Interviewer: How does a nanobody grip a helical surface where greasy and aromatic side chains lie among amides and acids, which are costly to shield from water? The target is an ATP-binding protein from a Gammaproteobacteria bacterium.

The target sequence: MPGQQTLTLALRNDLTEISRIADEIEAFGEAHDWEMQWIYNTNLALDELITNSISYGELDDRDDAIRVMLHVDDGTLTVVMEDDGAPFNPFEEAPVPDIDADVDDRNIGGLGVFFVKTIASDYNYQRIDGINRVTLVQESKEQ

The starting nanobody: EVQLVESGGGLVQAGGSLRLSCVASGINVSIVVLAWYRQPPGNERDWVATIYGDELEYADSVKGRFTVSRDNAKNTLYLQMNSLEPEDTATYYCWDYLRKIWGQGTLVTVSS

Co-folded model of the target and the binder:
Amino acid sequence: MPGQQTLTLALRNDLTEISRIADEIEAFGEAHDWEMQWIYNTNLALDELITNSISYGELDDRDDAIRVMLHVDDGTLTVVMEDDGAPFNPFEEAPVPDIDADVDDRNIGGLGVFFVKTIASDYNYQRIDGINRVTLVQESKEQ
Amino acid sequence: EVQLVESGGGLVQAGGSLRLSCVASGINVSIVVLAWYRQPPGNERDWVATIYGDELEYADSVKGRFTVSRDNAKNTLYLQMNSLEPEDTATYYCWDYLRKIWGQGTLVTVSS
Repeated sequence: MPGQQTLTLALRNDLTEISRIADEIEAFGEAHDWEMQWIYNTNLALDELITNSISYGELDDRDDAIRVMLHVDDGTLTVVMEDDGAPFNPFEEAPVPDIDADVDDRNIGGLGVFFVKTIASDYNYQRIDGINRVTLVQESKEQ
Repeated sequence: EVQLVESGGGLVQAGGSLRLSCVASGINVSIVVLAWYRQPPGNERDWVATIYGDELEYADSVKGRFTVSRDNAKNTLYLQMNSLEPEDTATYYCWDYLRKIWGQGTLVTVSS
């Protein structure tokens, strides 16, 4: 079907993966003429969620410790992030943002899940059969 | 490549005002999360304010005195500082939250 687009990414249990997938998402979104706000918001949300998963999820060292799918259909962008770590609902359990910044530290405490809740038109967390699944939905503002 | 260049710092008397600028390239200030931080002499960097879309947040120590704004046409972030106090003396930095990029900083000195 014209107009459907999917990107699937696998991540190691390593914070450096965030910048790698951000570049891949940007390239994919640009190639498919995504709204720039969708690209940015997706990377902002994934930065926070992946950081939380790696920090609190007790993940194994695998090439697919975290899986991310992005799907666009009919003006709606859906992002699904999964891992098989310890149960952690980021929308209830994420730590209070740490605003103290270190120049060389990529893990500066974020403004956190607040941004995810602000940018998504819908979001949820499920724990099913040992899998943490976070789903985010963004809708186009253009009609 | 993302770059942030701060300017507008200088020496100002307590009670005075100053406006700082952060000119951005490689990003669109209307889309991204940007913040102002400051580093007082001999201290760690402290968060000052954050802007994202219509969302503005300020540190308690600057609320009511400092205002963040942006000019999308010039791709520039501003920090308007009013009612300056000697404790506001610091190097002020612009920060791109997602890419973790700092500007070079601009020094503000507030004399009593």

Designer: It has to match both shape and polarity. At the start, binder I31, V32 and V33 in CDR1 gather around target Y40. Binder Y52 in CDR2 meets target N41, F115 and I119, while Y97 and L98 in CDR3 cover a stretch from target Y40 to E48. Numbering is sequential, with no antibody scheme. All structures and binding effects here are computed, not measured.

Interviewer: What happens with V32→S and L98→Q together?

Designer: The mutant is expected to be a much weaker binder. Binder V32 rests on target Y40, and binder L98 on Y40, N43 and D47; with polar replacements, no reliable pose emerges. Lost hydrophobic contact is plausible, but neither mutation can be blamed individually.

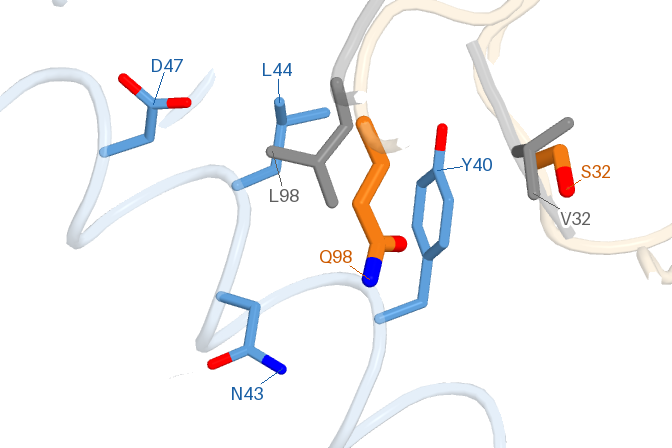
Binder V32→S and L98→Q, with old side chains gray and new ones orange, near target Y40, N43, L44 and D47 in blue. Dashes in these pictures mark polar contacts in a single prediction; the discussion ignores those that don't recur across predictions.

Interviewer: And T50→I, in CDR2, with L98→F?

Designer: Again a much weaker binder is expected. Binder T50 lies against target L111, whereas isoleucine only grazes I108 and L111. Binder F98 reaches target A22 and L44 but leaves Y40, as does binder I31 in the shifted pose. The added bulk may displace the nanobody.

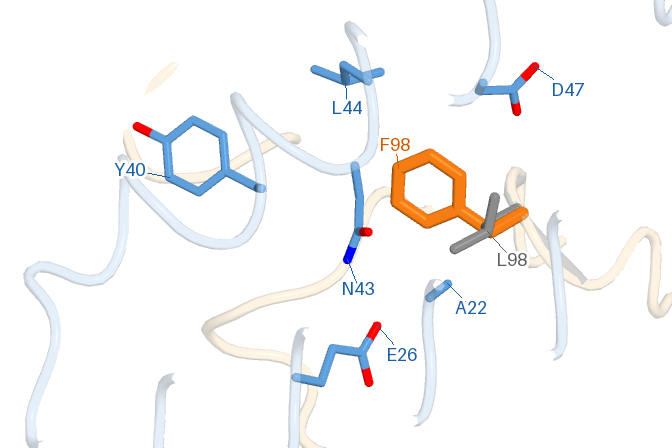
L98→F, with the old binder laid onto the new pose, near target A22, Y40, N43, L44 and D47.

Interviewer: What about Y52→H?

Designer: That is expected to be a weaker binder. Tyrosine hydrogen-bonds to target N41 and leans on F115 and I119; histidine instead touches and hydrogen-bonds to T118. A new salt bridge from binder K100 to target D47 apparently cannot make up the difference.

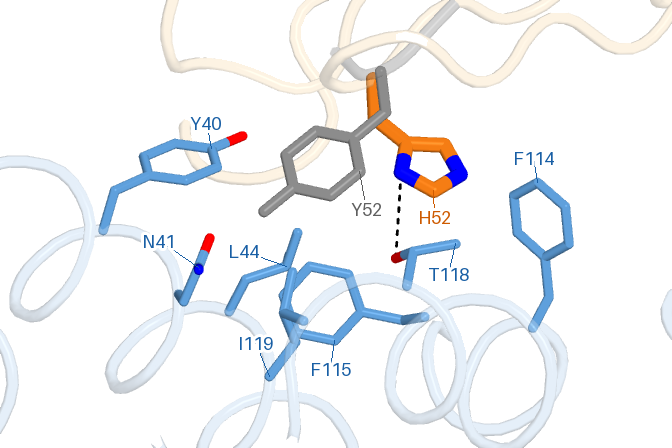
Y52→H near target N41, F115, T118 and I119.

Interviewer: How does I31→F fare?

Designer: It is expected to bind far more weakly. Isoleucine nestles against target M36, Q37 and Y40, with a backbone hydrogen bond to Q37. With phenylalanine the placement becomes uncertain, perhaps because a broad ring cannot fit there.

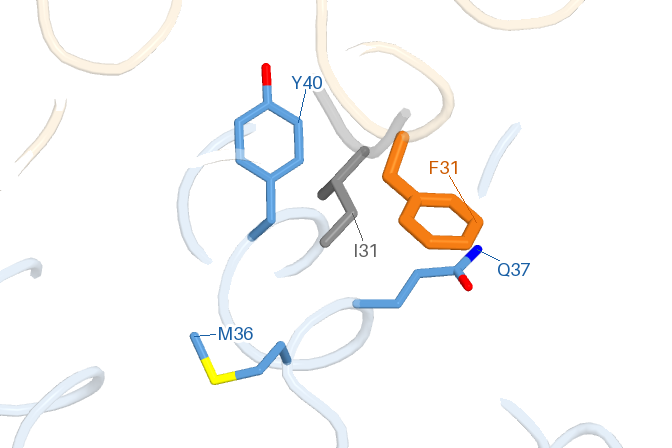
I31→F near target M36, Q37 and Y40.

Interviewer: And V32→L?

Designer: This too is expected to be a much weaker binder. Valine's contact with target Y40 gives way to no dependable arrangement. Both side chains are hydrophobic, so size or branching probably matters.

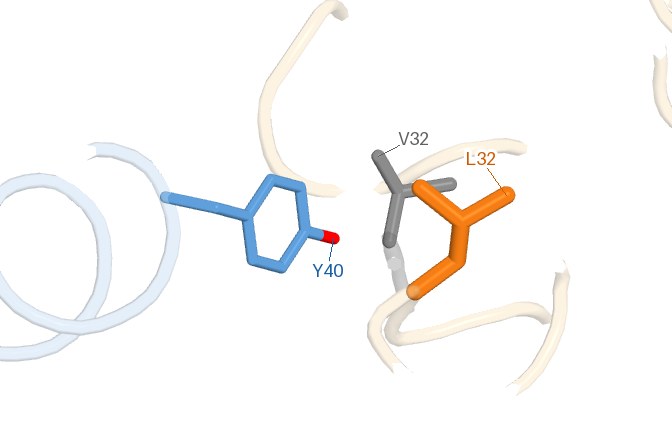
V32→L beside target Y40.

Interviewer: What does W95→Y do in CDR3?

Designer: The prediction is a much weaker binder. Tryptophan has no persistent target contact, yet the mutant lacks a credible pose. The contacts don't explain this; tryptophan might support the loop's shape.

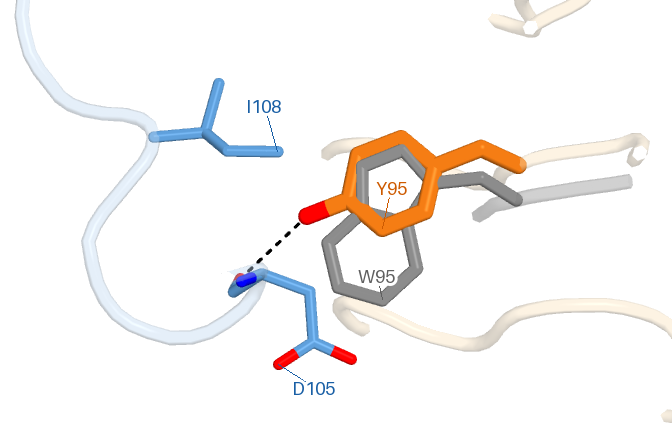
W95→Y with target D105 and I108.

Interviewer: What about G53→Q in CDR2?

Designer: This mutant is expected to be a stronger binder and becomes the running best. Glycine makes no lasting contact, while glutamine reaches target Q37. An amide plausibly suits that polar neighbour.

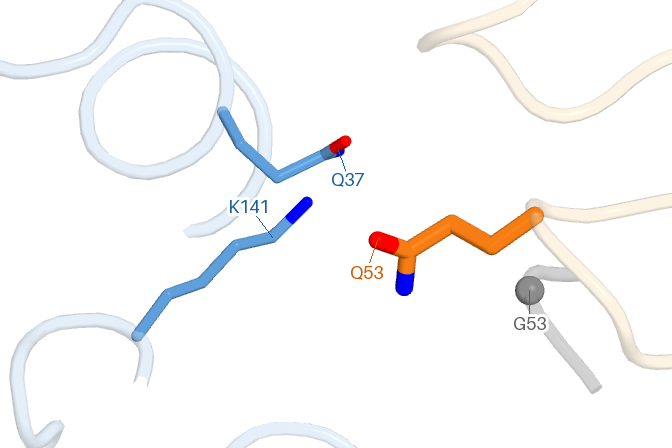
G53→Q near target Q37 and K141.

Interviewer: With Q53 carried forward, what does L98→S do?

Designer: A much weaker binder is expected. In the running best, leucine lies across target Y40, L44 and D47; serine leaves the pose unresolved. It is probably too small and polar to cover that surface.

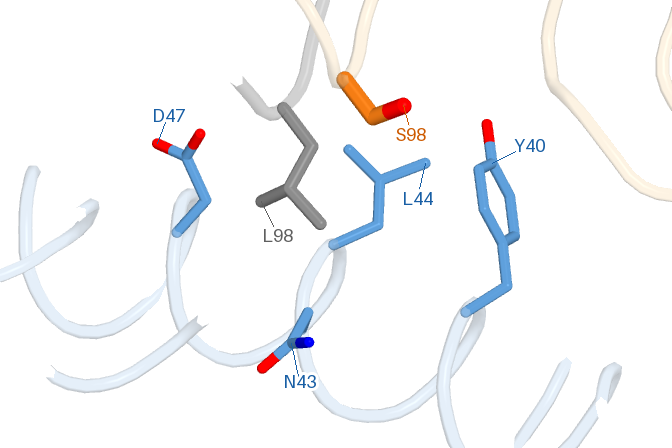
L98→S near target Y40, N43, L44 and D47.

Interviewer: And Y52→F?

Designer: It is expected to be a stronger binder, so F52 joins Q53 in the running best. The hydrogen bond to target N41 goes, but the ring stays against Y40, L44, F115 and I119, and binder I31 gains contact with target M36. The hydroxyl may cost more to bury than its bond repays.

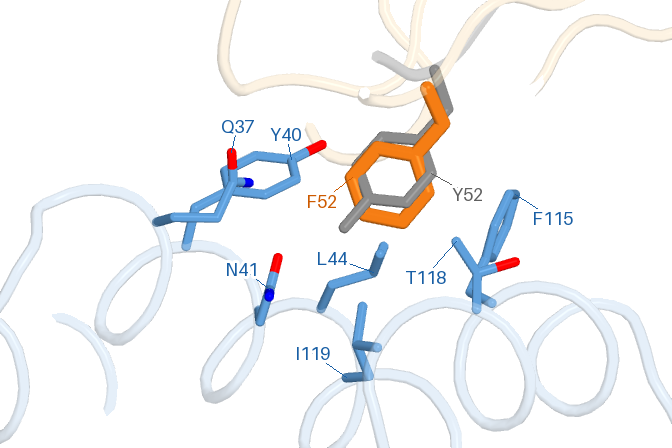
Y52→F near target Y40, N41, L44, F115 and I119.

Interviewer: How about F52→L?

Designer: Leucine is expected to make a weaker binder. The pose moves, and the side chain trades phenylalanine's partners for target F114 and T118. Hydrophobicity alone seems insufficient without a large, flat ring.

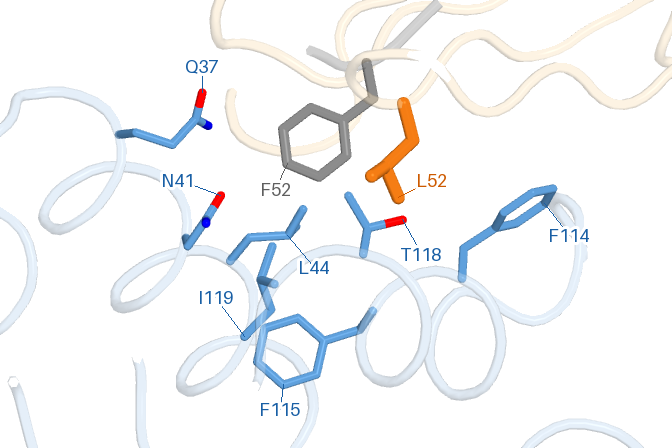
F52→L near target L44, F114, F115, T118 and I119.

Interviewer: What comes of Q53→L?

Designer: Predicted binding is about the same, so Q53 stays. Glutamine here touches target Q37 and hydrogen-bonds to N41, whereas leucine merely brushes Q37 and T118. Binder Y97 also loses its hydrogen bond to target E48, suggesting that neither bond is essential.

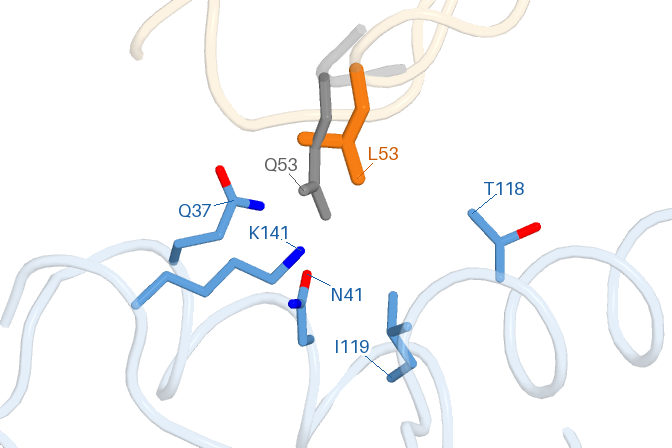
Q53→L near target Q37, N41 and T118.

Interviewer: And Y97→F?

Designer: That mutant is expected to be a weaker binder. Tyrosine contacts target L44, E48 and F115 and hydrogen-bonds to E48; phenylalanine sits against L111 and F115 in an altered pose. The hydroxyl may help position the ring, though the previous mutant loses the same bond without evident cost.

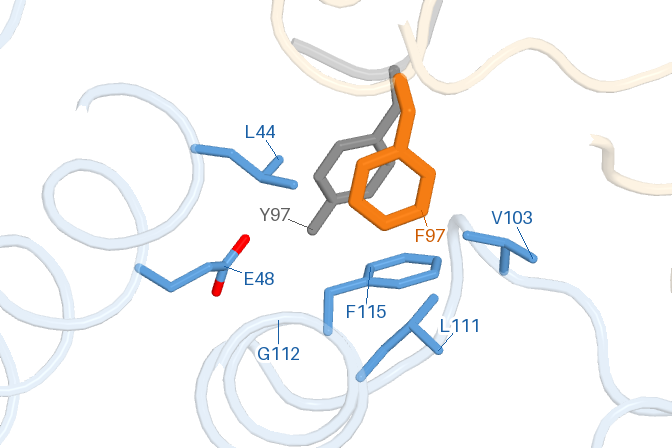
Y97→F near target L44, E48, L111 and F115.

Interviewer: What about S30→A in CDR1?

Designer: Binding is expected to be essentially unchanged, and serine stays. Either residue only skims target Q37, so there is probably little to gain or lose.

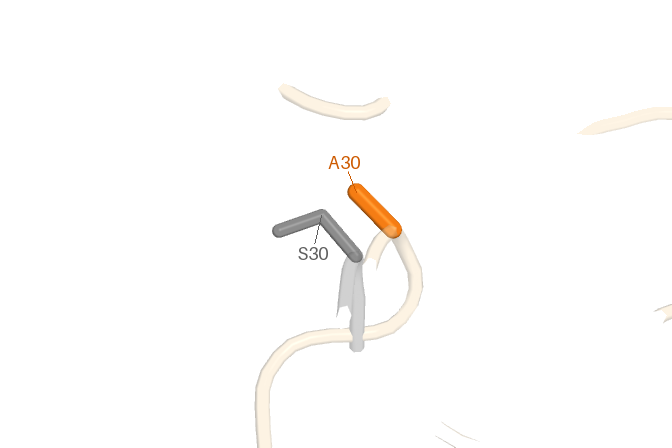
S30→A, with no target residue close enough to be drawn.

Interviewer: How does F52→S fare?

Designer: It is expected to be a much weaker binder. Of the ring's contacts, only a faint touch on target F115 remains. The nanobody shifts, with binder Y97 losing target L44 and its bond to E48, and binder L98 losing target D47, although binder K100 gains a salt bridge there. The ring may therefore help seat CDR3 too.

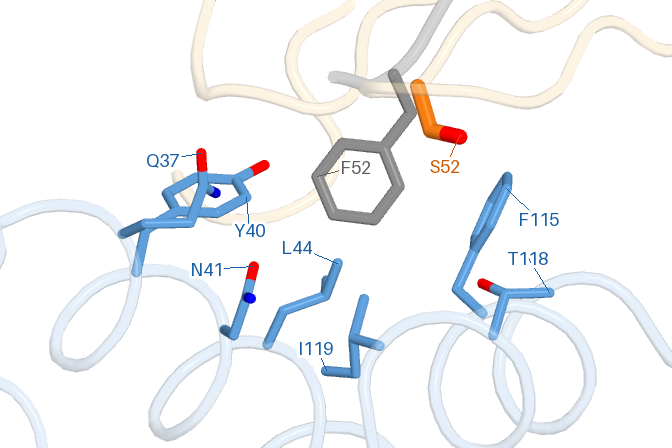
F52→S near target Y40, L44, F115 and I119.

Interviewer: And F52→H?

Designer: A much weaker binder than the running best is expected. Histidine hydrogen-bonds to target N41 in a changed pose but gives up the hydrophobic contacts. As with Y52→H, a smaller, polar ring seems a poor match.

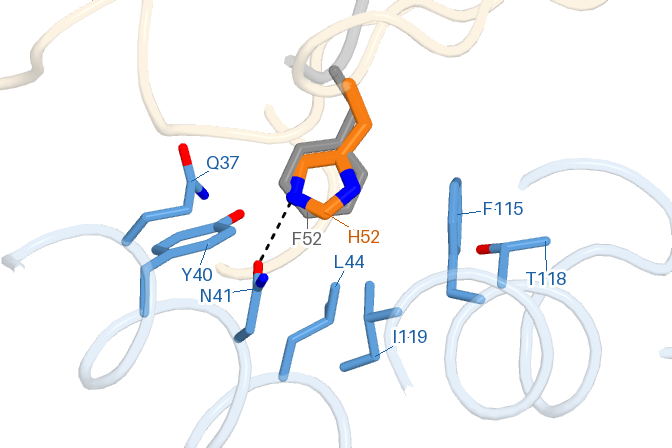
F52→H near target Y40, N41, L44, F115 and I119.

Interviewer: What happens with E55→K and E57→M in CDR2?

Designer: The pair is expected to give a stronger binder and is kept. Binder E55 and E57 only graze target T118 and F114, respectively. Now K55 settles against T118, and M57 against L111, F114 and F115, while binder Q53 loses target Q37. Methionine plausibly suits that greasy patch better than a carboxylate, but the mutations' contributions cannot be separated.

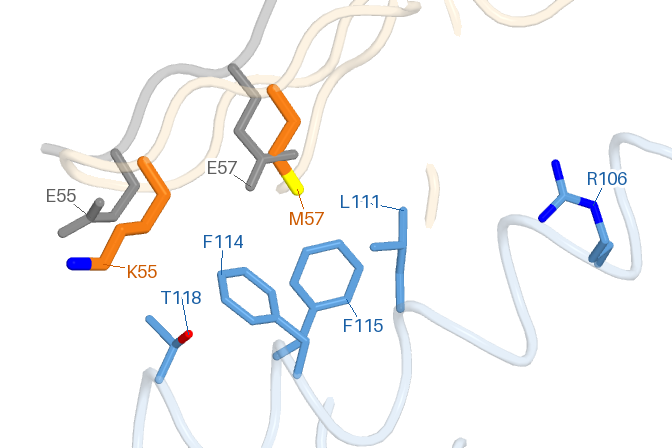
E55→K and E57→M near target L111, F114, F115 and T118.

Interviewer: Which design comes out best overall?

Designer: The one carrying Y52→F, G53→Q, E55→K and E57→M. It is expected to be a much stronger binder than the start, with a confidently modelled interface.

Its sequence: EVQLVESGGGLVQAGGSLRLSCVASGINVSIVVLAWYRQPPGNERDWVATIFQDKLMYADSVKGRFTVSRDNAKNTLYLQMNSLEPEDTATYYCWDYLRKIWGQGTLVTVSS

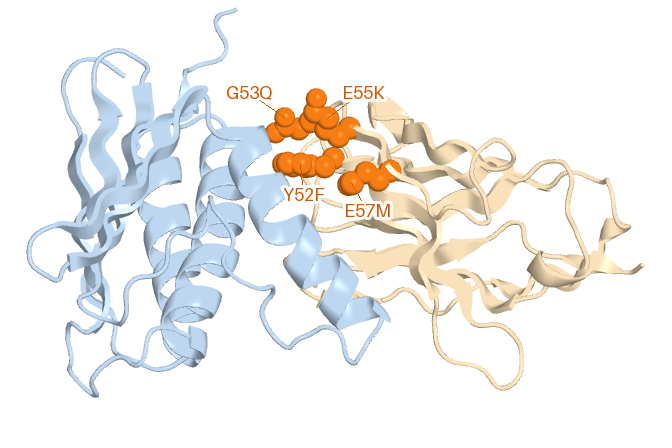
The final complex, with the target pale blue, the binder pale orange and side chains that differ from the start as orange spheres.

Interviewer: So what does this target want from a binder?

Designer: The predictions favor closely fitted hydrophobic cover over target Y40, L44, F115 and I119. Phenylalanine does best among the residues tried at binder position 52, supported by I31, V32 and V33 in CDR1 and L98 in CDR3. They favor tyrosine at 97, which in the final model hydrogen-bonds to the backbone of target I108, and K55 with M57 as a pair reaching target T118, L111, F114 and F115. Glutamine or leucine serves at binder position 53, and serine or alanine at 30.

They argue against extra bulk at binder positions 31 and 32, smaller or more polar residues at 52, serine at 98, and exchanging W95 for tyrosine. In these models, a new hydrogen bond or salt bridge does not compensate for uncovering the hydrophobic centre.